Reshaping a nanobody against desulfoferrodoxin

The target is the ferrous iron-binding region of a Desulfurobacteriaceae desulfoferrodoxin: MKVFGPEPEGKRKHTPVIEAPAKVKKGEWFDVKVVVGKDIAHPNTKEHWIAHISLWAGDFLVAKADLEPEKAASEVIFKVKLEETTTLTAHAYCNLHGLWHSEEVTVEVEE

The starting nanobody is: QVQLQESGGGLVQAGGSLRLSCAASGSGVIILEMGWYRQAPGKEREQVAGIDIFEYTNYADSVKGRFTISRDNDTVYLQMNSLKPEDTAVYYCAAIAIRRGGSGGPFDYWGQGTQVTVSS

Co-folded model of the target and the binder:
Amino acid sequence: MKVFGPEPEGKRKHTPVIEAPAKVKKGEWFDVKVVVGKDIAHPNTKEHWIAHISLWAGDFLVAKADLEPEKAASEVIFKVKLEETTTLTAHAYCNLHGLWHSEEVTVEVEE
Amino acid sequence: QVQLQESGGGLVQAGGSLRLSCAASGSGVIILEMGWYRQAPGKEREQVAGIDIFEYTNYADSVKGRFTISRDNDTVYLQMNSLKPEDTAVYYCAAIAIRRGGSGGPFDYWGQGTQVTVSS
């Protein structure tokens, strides 16, 4: 988790939050939502916005969304399929303040 | 284990240019972002510029238009033009990475720093 900018609100504005099921069945598609600015809204202007959000399964990039300023909110729903219990992280890139990452979220895979 | 090796610091006259380099070495990681930070005596360390794995860039307002960050594989460069005495600082390379094999989340690490001194 990166903390370089003006605190105390920098971390709360930039840290992505993952919303995913705790358990899923092997090989079934499910939703993973990533939100930036859930606690404190992040700016969304031509000069200052969340430029991309990415979802990672361990060290493997699952998907990346590029967001246009003013036209796309800083949240994304990814449709994901897992074959084994996996720890997810999400990354968000602010065009002024760089890369931020979520807490880890473990999705248990059963079957 | 990972290491960052900075080079290119030195003494330069105001209005001049310098190019800093930072080479990342070590295996077992994916580098997500590399960047430059600086710290002048008696001041807090501040972000200067960064470039991520997708080549998105960020710059501090105080250096926009004068500094350019670029990346070639695991080496980043900071081209510093139109240098001013207030750019005098120790410049640190830093990286954010994740470990291959999925152990733990992202982590950051730092170089030892290189002195840039802008005179008169």

The target site spans strands bearing His52, Trp56, Tyr93 and Leu99, and loops bearing Lys2, Asp59 and Glu104. All structures and outcomes here are computed, so real binding may differ. Numbering runs sequentially along each chain. Every replacement is made in the template, the best nanobody so far, and judged against it.

What happens on changing phenylalanine 54 to asparagine, asparagine 58 to aspartate and isoleucine 96 to glutamate? Phe54 lies against target His52, Leu61 and Lys64, Asn58 hydrogen-bonds to target Tyr93, and Ile96 contacts target Lys2 and Leu99.

Result: Predicted binding weakens greatly, and no reliable pose emerges. Trading greasy side chains for polar ones may hurt, but the replacements cannot be separated.

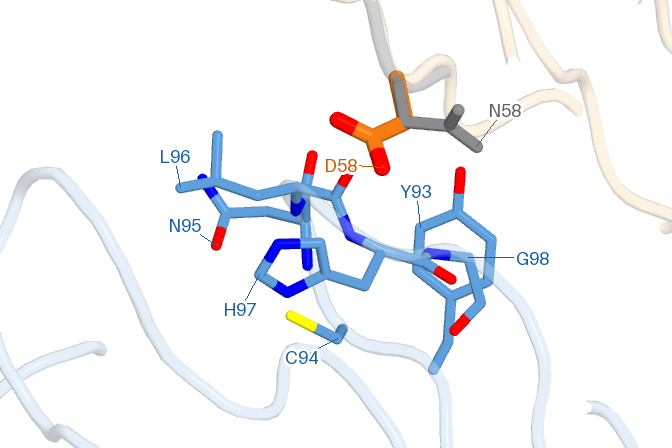
Asparagine 58 to aspartate, overlaid on the earlier pose near target Tyr93 and Leu96, with the old side chain gray, the new orange and the target blue. In every panel, a dashed line is a polar contact in that particular model; the discussion ignores those that don't recur across predictions.

How does glycine 104 to leucine fare? This CDR3 glycine only grazes target Glu104.

Result: It is predicted to weaken binding. Leucine adds no real contact, while binder Thr57 and Trp110 lose their holds on target Tyr93 and Phe4. The loop may need glycine's flexibility.

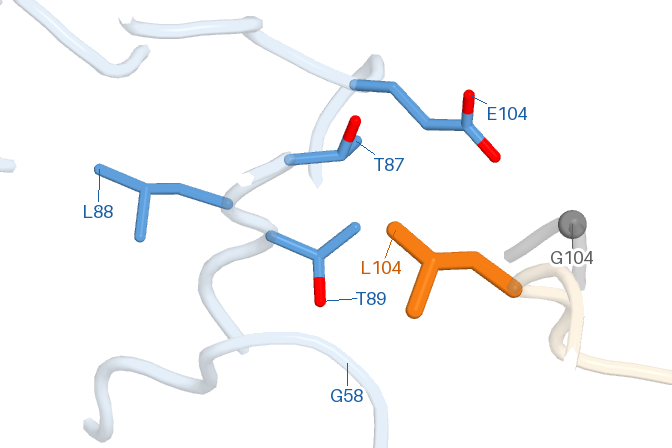
Glycine 104 to leucine, near target Gly58, Thr89 and Glu104.

What about isoleucine 30 to leucine, phenylalanine 54 to tyrosine and glycine 102 to histidine? Ile30 meets target Asp59, Phe54 covers target His52, Leu61 and Lys64, and Gly102 skims target Gly58 and Asp59.

Result: Binding is expected to weaken. Leu30 shifts to target Trp56, Tyr54 loses target Leu61, and His102 gains nothing. New bonds from binder Asp108 to the target's N-terminal backbone apparently do not compensate.

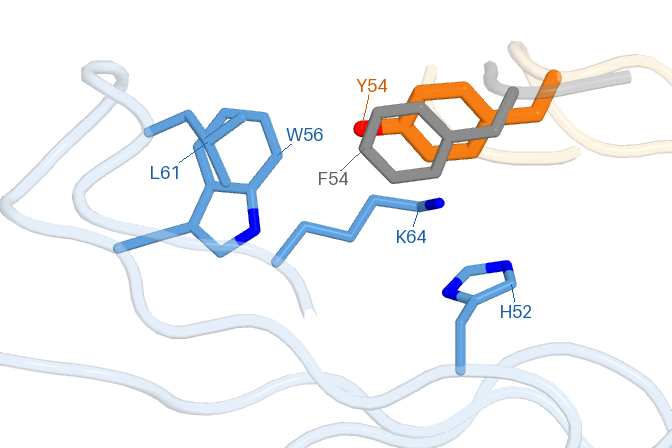
Phenylalanine 54 to tyrosine, among target His52, Trp56, Leu61 and Lys64.

Does aspartate 52 to asparagine matter? In CDR2, Asp52 hydrogen-bonds to target His52 and touches target Tyr93.

Result: The predicted weakening is large, leaving no dependable pose. The two side chains are almost the same size, so the histidine probably needs a charged hydrogen-bond acceptor opposite it.

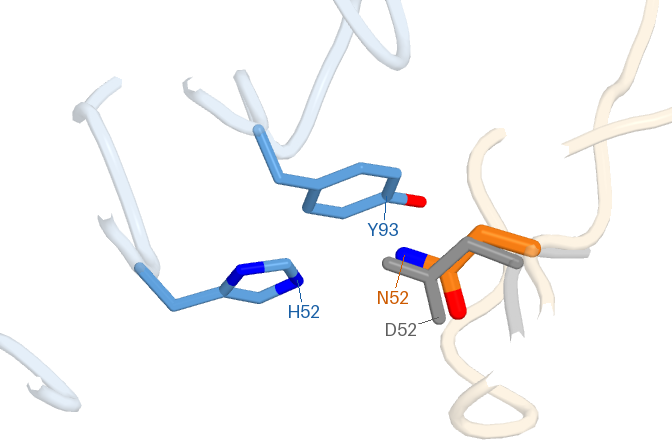
Aspartate 52 to asparagine, beside target His52 and Tyr93.

What does isoleucine 98 to valine do? This CDR3 residue rests against target Trp56 and Asp59.

Result: The design is predicted to weaken binding. Valine keeps the Asp59 contact but, one carbon shorter, seems unable to reach the Trp56 ring.

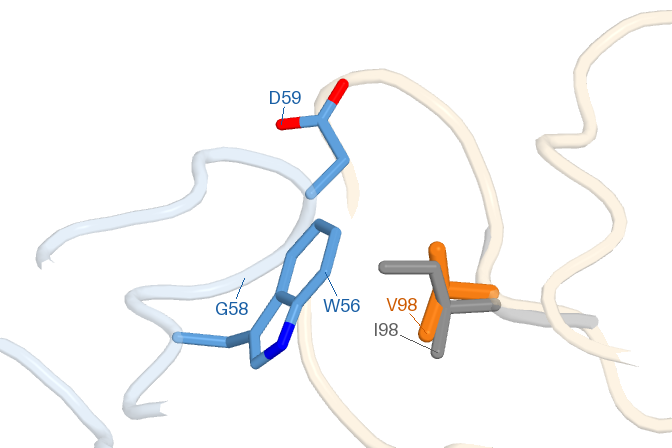
Isoleucine 98 to valine, near target Trp56 and Asp59.

And arginine 100 to glycine? Arg100 in CDR3 just brushes target Asp59.

Result: Predicted binding weakens. Glycine remains marginal, and binder Ile96 loses target Leu99. Arginine may steady the loop or attract the acidic residue from a distance.

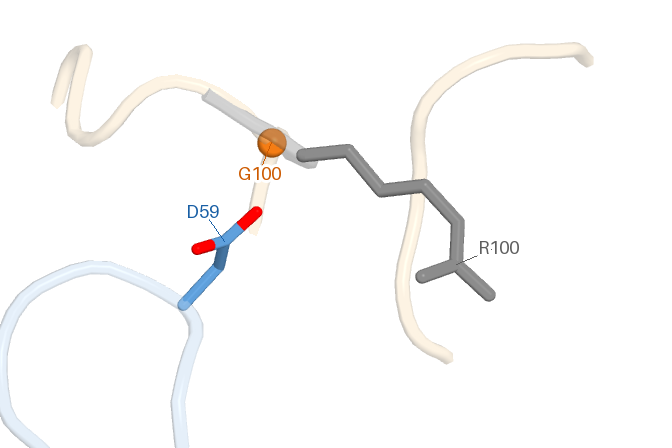
Arginine 100 to glycine, near target Asp59.

How does phenylalanine 54 to tryptophan compare? The CDR2 ring sits against target His52, Leu61 and Lys64.

Result: Predicted binding is about unchanged. Tryptophan exchanges target Leu61 for Trp56, suggesting that this patch accepts a larger ring without rewarding it.

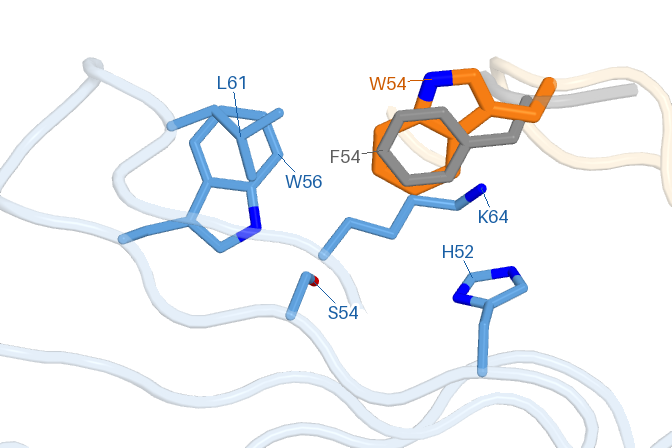
Phenylalanine 54 to tryptophan, among target His52, Trp56, Leu61 and Lys64.

What follows from phenylalanine 54 to leucine, isoleucine 96 to tyrosine and glycine 101 to tyrosine? Phe54 covers the patch around target His52, Ile96 touches target Lys2 and Leu99, and Gly101's backbone bonds to target Asp59.

Result: Binding is predicted to weaken sharply, with no trustworthy pose. The missing ring at 54 or crowding in CDR3 could be responsible.

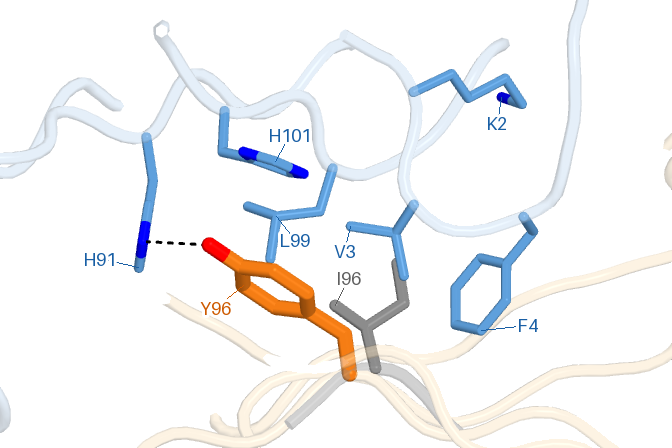
Isoleucine 96 to tyrosine, near target Lys2, Phe4 and Leu99.

What of glutamate 55 to glycine, asparagine 58 to histidine and glycine 105 to isoleucine? Glu55 has no stable contact, Asn58 bonds to target Tyr93 beside Leu96 and Gly98, and Gly105's backbone bonds to target Glu104.

Result: This design is predicted to strengthen binding and becomes the template. His58 preserves asparagine's contacts, and Ile105 lies against target Thr89, His101 and Glu104. The backbones of binder Gly102 and Gly104 gain bonds to target Asp59, Gly58 and His91, though some contacts elsewhere go. A better-seated CDR3 may explain the gain, but no single replacement earns the credit.

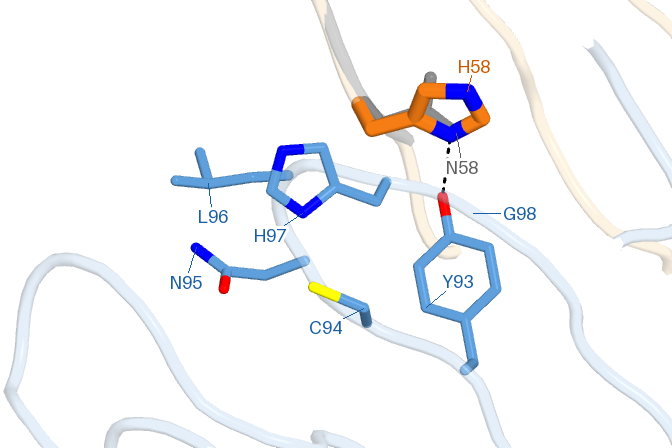
Asparagine 58 to histidine, beside target Tyr93, Leu96 and Gly98.

What comes of threonine 57 to alanine, alanine 95 to tryptophan and isoleucine 96 to serine? Thr57's backbone bonds to target Tyr93, Ala95 grazes target Phe4, and Ile96 now contacts target Val3 and Phe4.

Result: Predicted binding holds about level. Ala57 only skims the target, Trp95 and Ser96 make no lasting contact, and binder Leu32 regains target His91. The lost contacts seem dispensable in this combination.

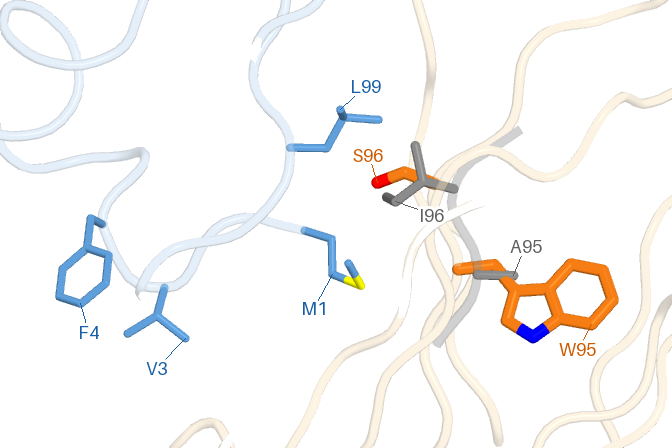
Isoleucine 96 to serine and alanine 95 to tryptophan, near target Val3, Phe4 and Leu99.

Does phenylalanine 107 to tyrosine change anything? This CDR3 residue has no consistent target contact.

Result: It is predicted to strengthen binding and joins the template. Tyrosine makes no steady contact either, so the contacts do not explain the gain.

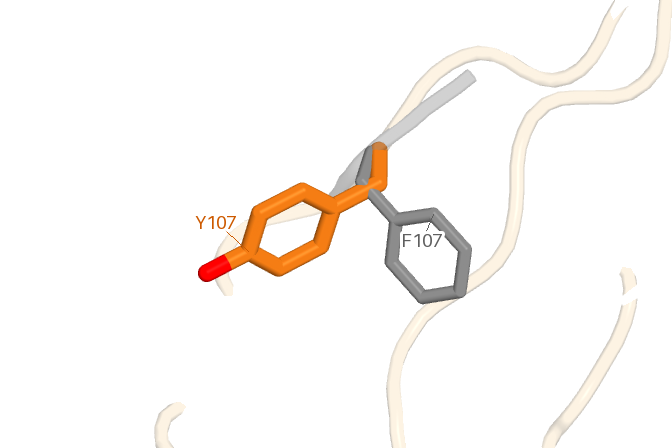
Phenylalanine 107 to tyrosine, with no target residue close enough to draw.

What about glutamate 33 to lysine? In CDR1, Glu33 forms a salt bridge with target Lys2 and bonds to the backbone of target Leu99.

Result: Predicted binding weakens greatly. Both interactions vanish, as do contacts from binder Tyr56 and His58 to target Tyr93. Setting a positive charge opposite Lys2 probably unsettles the wider interface.

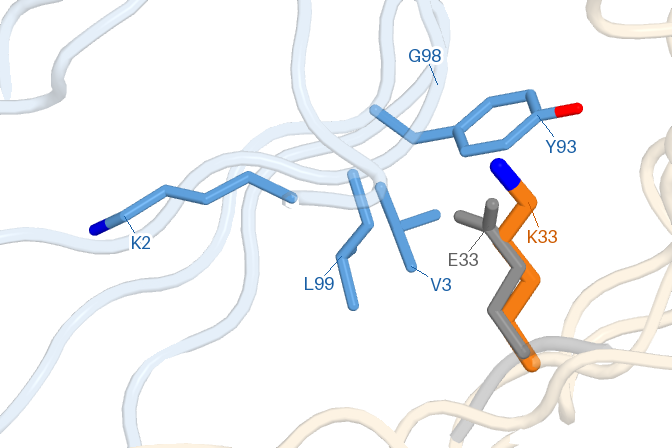
Glutamate 33 to lysine, near target Lys2, Gly98 and Leu99.

How do glycine 28 to aspartate, glycine 55 to glutamate and histidine 58 to asparagine fare? Neither glycine holds the target, while His58 bonds to target Tyr93 and lies against that residue, Leu96 and Gly98.

Result: Together they are predicted to weaken binding. Asn58 keeps a Tyr93 bond and the Leu96 contact but loses the rest. Histidine's ring may cover this surface better, although Asp28 and Glu55 could matter without making stable contacts.

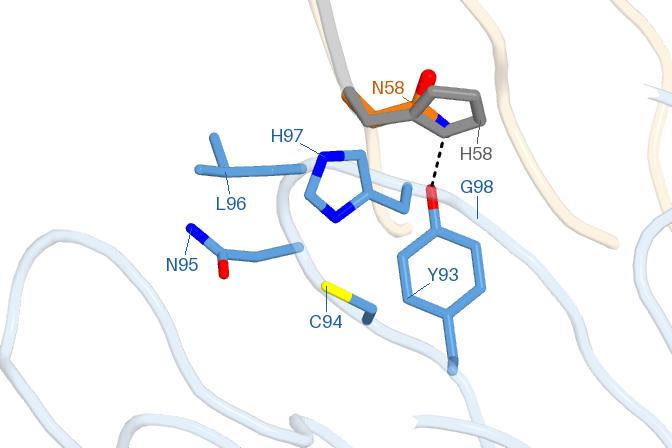
Histidine 58 to asparagine, beside target Tyr93, Leu96 and Gly98.

What does proline 106 to alanine do? This CDR3 proline leans on target His101.

Result: Little changes in predicted binding. Alanine keeps that contact, and losses along CDR3 appear offset by gains at binder Leu32, Glu33 and Thr57.

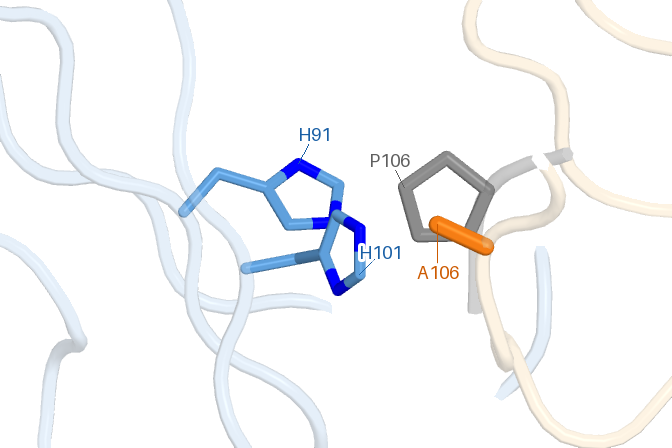
Proline 106 to alanine, near target His91 and His101.

And leucine 32 to valine? In CDR1, Leu32 nestles against target Trp56 and Leu99.

Result: This replacement is predicted to strengthen binding and enters the template. Valine keeps both contacts, while binder Ile105 loses target Thr89. A compact side chain may fit more easily, but the contacts show no clear cause.

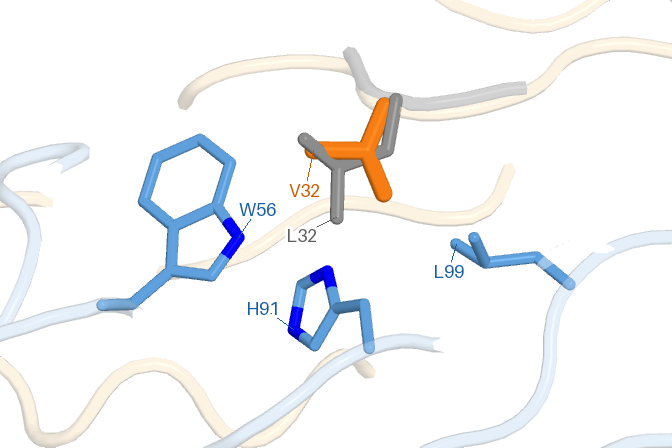
Leucine 32 to valine, among target Trp56, His91 and Leu99.

What happens with tyrosine 56 to asparagine? This CDR2 ring lies against target Ala51, His52 and Tyr93, with hydrogen bonds to target Asp66 and Tyr93.

Result: Binding is expected to weaken. Asparagine retains only the Tyr93 interactions, probably because it is too small to cover His52 or reach Asp66.

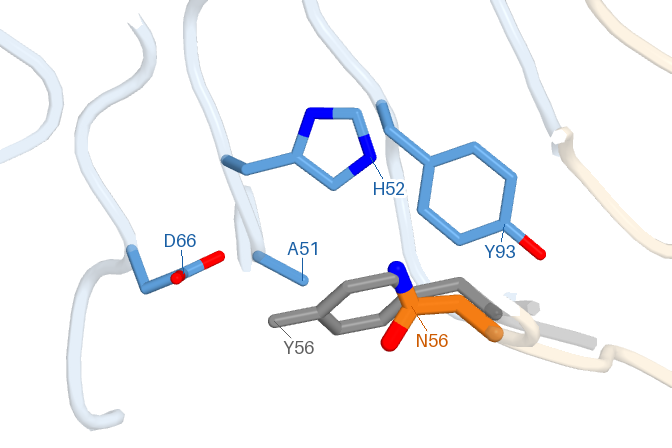
Tyrosine 56 to asparagine, among target Ala51, His52, Asp66 and Tyr93.

How does isoleucine 105 to valine compare? Ile105 in CDR3 touches target His101 and Glu104.

Result: Predicted binding stays much the same. Valine keeps only Glu104, so reaching His101 from here appears optional.

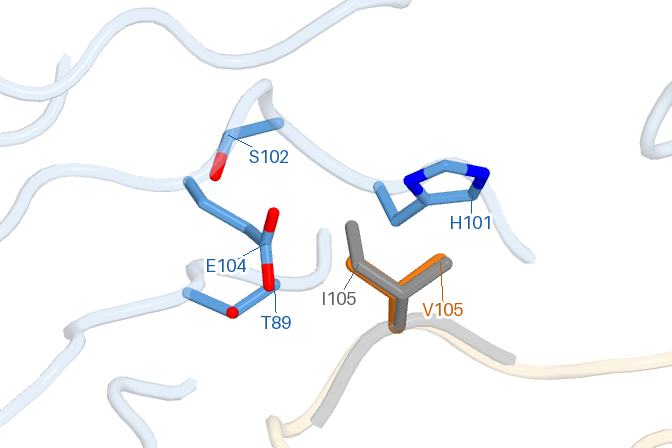
Isoleucine 105 to valine, near target His101 and Glu104.

What of glutamate 33 to valine, phenylalanine 54 to tyrosine and glycine 104 to histidine? Glu33 pairs with target Lys2, Phe54 covers the patch around target His52, and Gly104's backbone bonds to target His91.

Result: The predicted weakening is severe, and no credible pose remains. Losing the salt bridge is a plausible cause, though the other replacements may contribute.

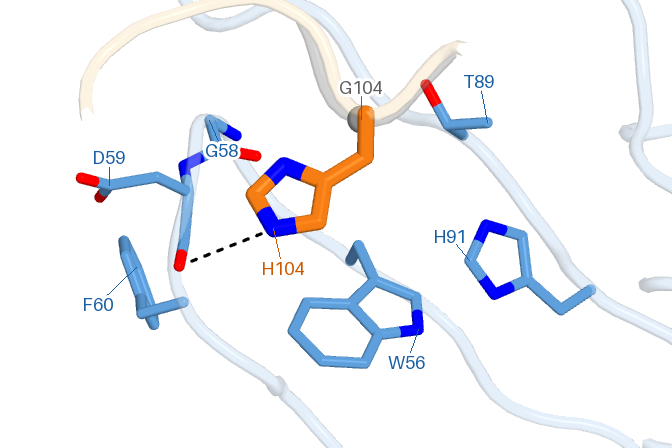
Glycine 104 to histidine, near target Trp56, Gly58 and His91.

The best design overall carries Val32, Gly55, His58, Ile105 and Tyr107. It is predicted to bind far more strongly than the start, with a confidently modelled interface: QVQLQESGGGLVQAGGSLRLSCAASGSGVIIVEMGWYRQAPGKEREQVAGIDIFGYTHYADSVKGRFTISRDNDTVYLQMNSLKPEDTAVYYCAAIAIRRGGSGIPYDYWGQGTQVTVSS

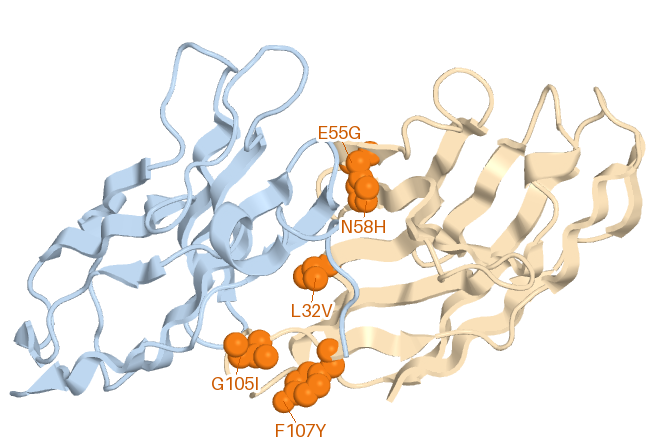
The final complex, with the target pale blue, the binder pale orange and the changed side chains as orange spheres.

Against this target, the predictions favor two acidic anchors: binder Glu33 facing target Lys2, and binder Asp52 facing target His52. They favor rings in CDR2, with phenylalanine or tryptophan at 54, tyrosine at 56 reaching target Asp66 and, less certainly, histidine at 58 beside target Tyr93. Target Trp56 suits a compact valine at binder position 32 and a longer isoleucine at 98. In CDR3, they favor Gly104, Arg100 and Tyr107, the last two for unclear reasons, while 105 and 106 tolerate smaller side chains. The changes to avoid are reversing the charge at 33, neutralizing 52, shortening 56 or 98, and adding bulk at 104.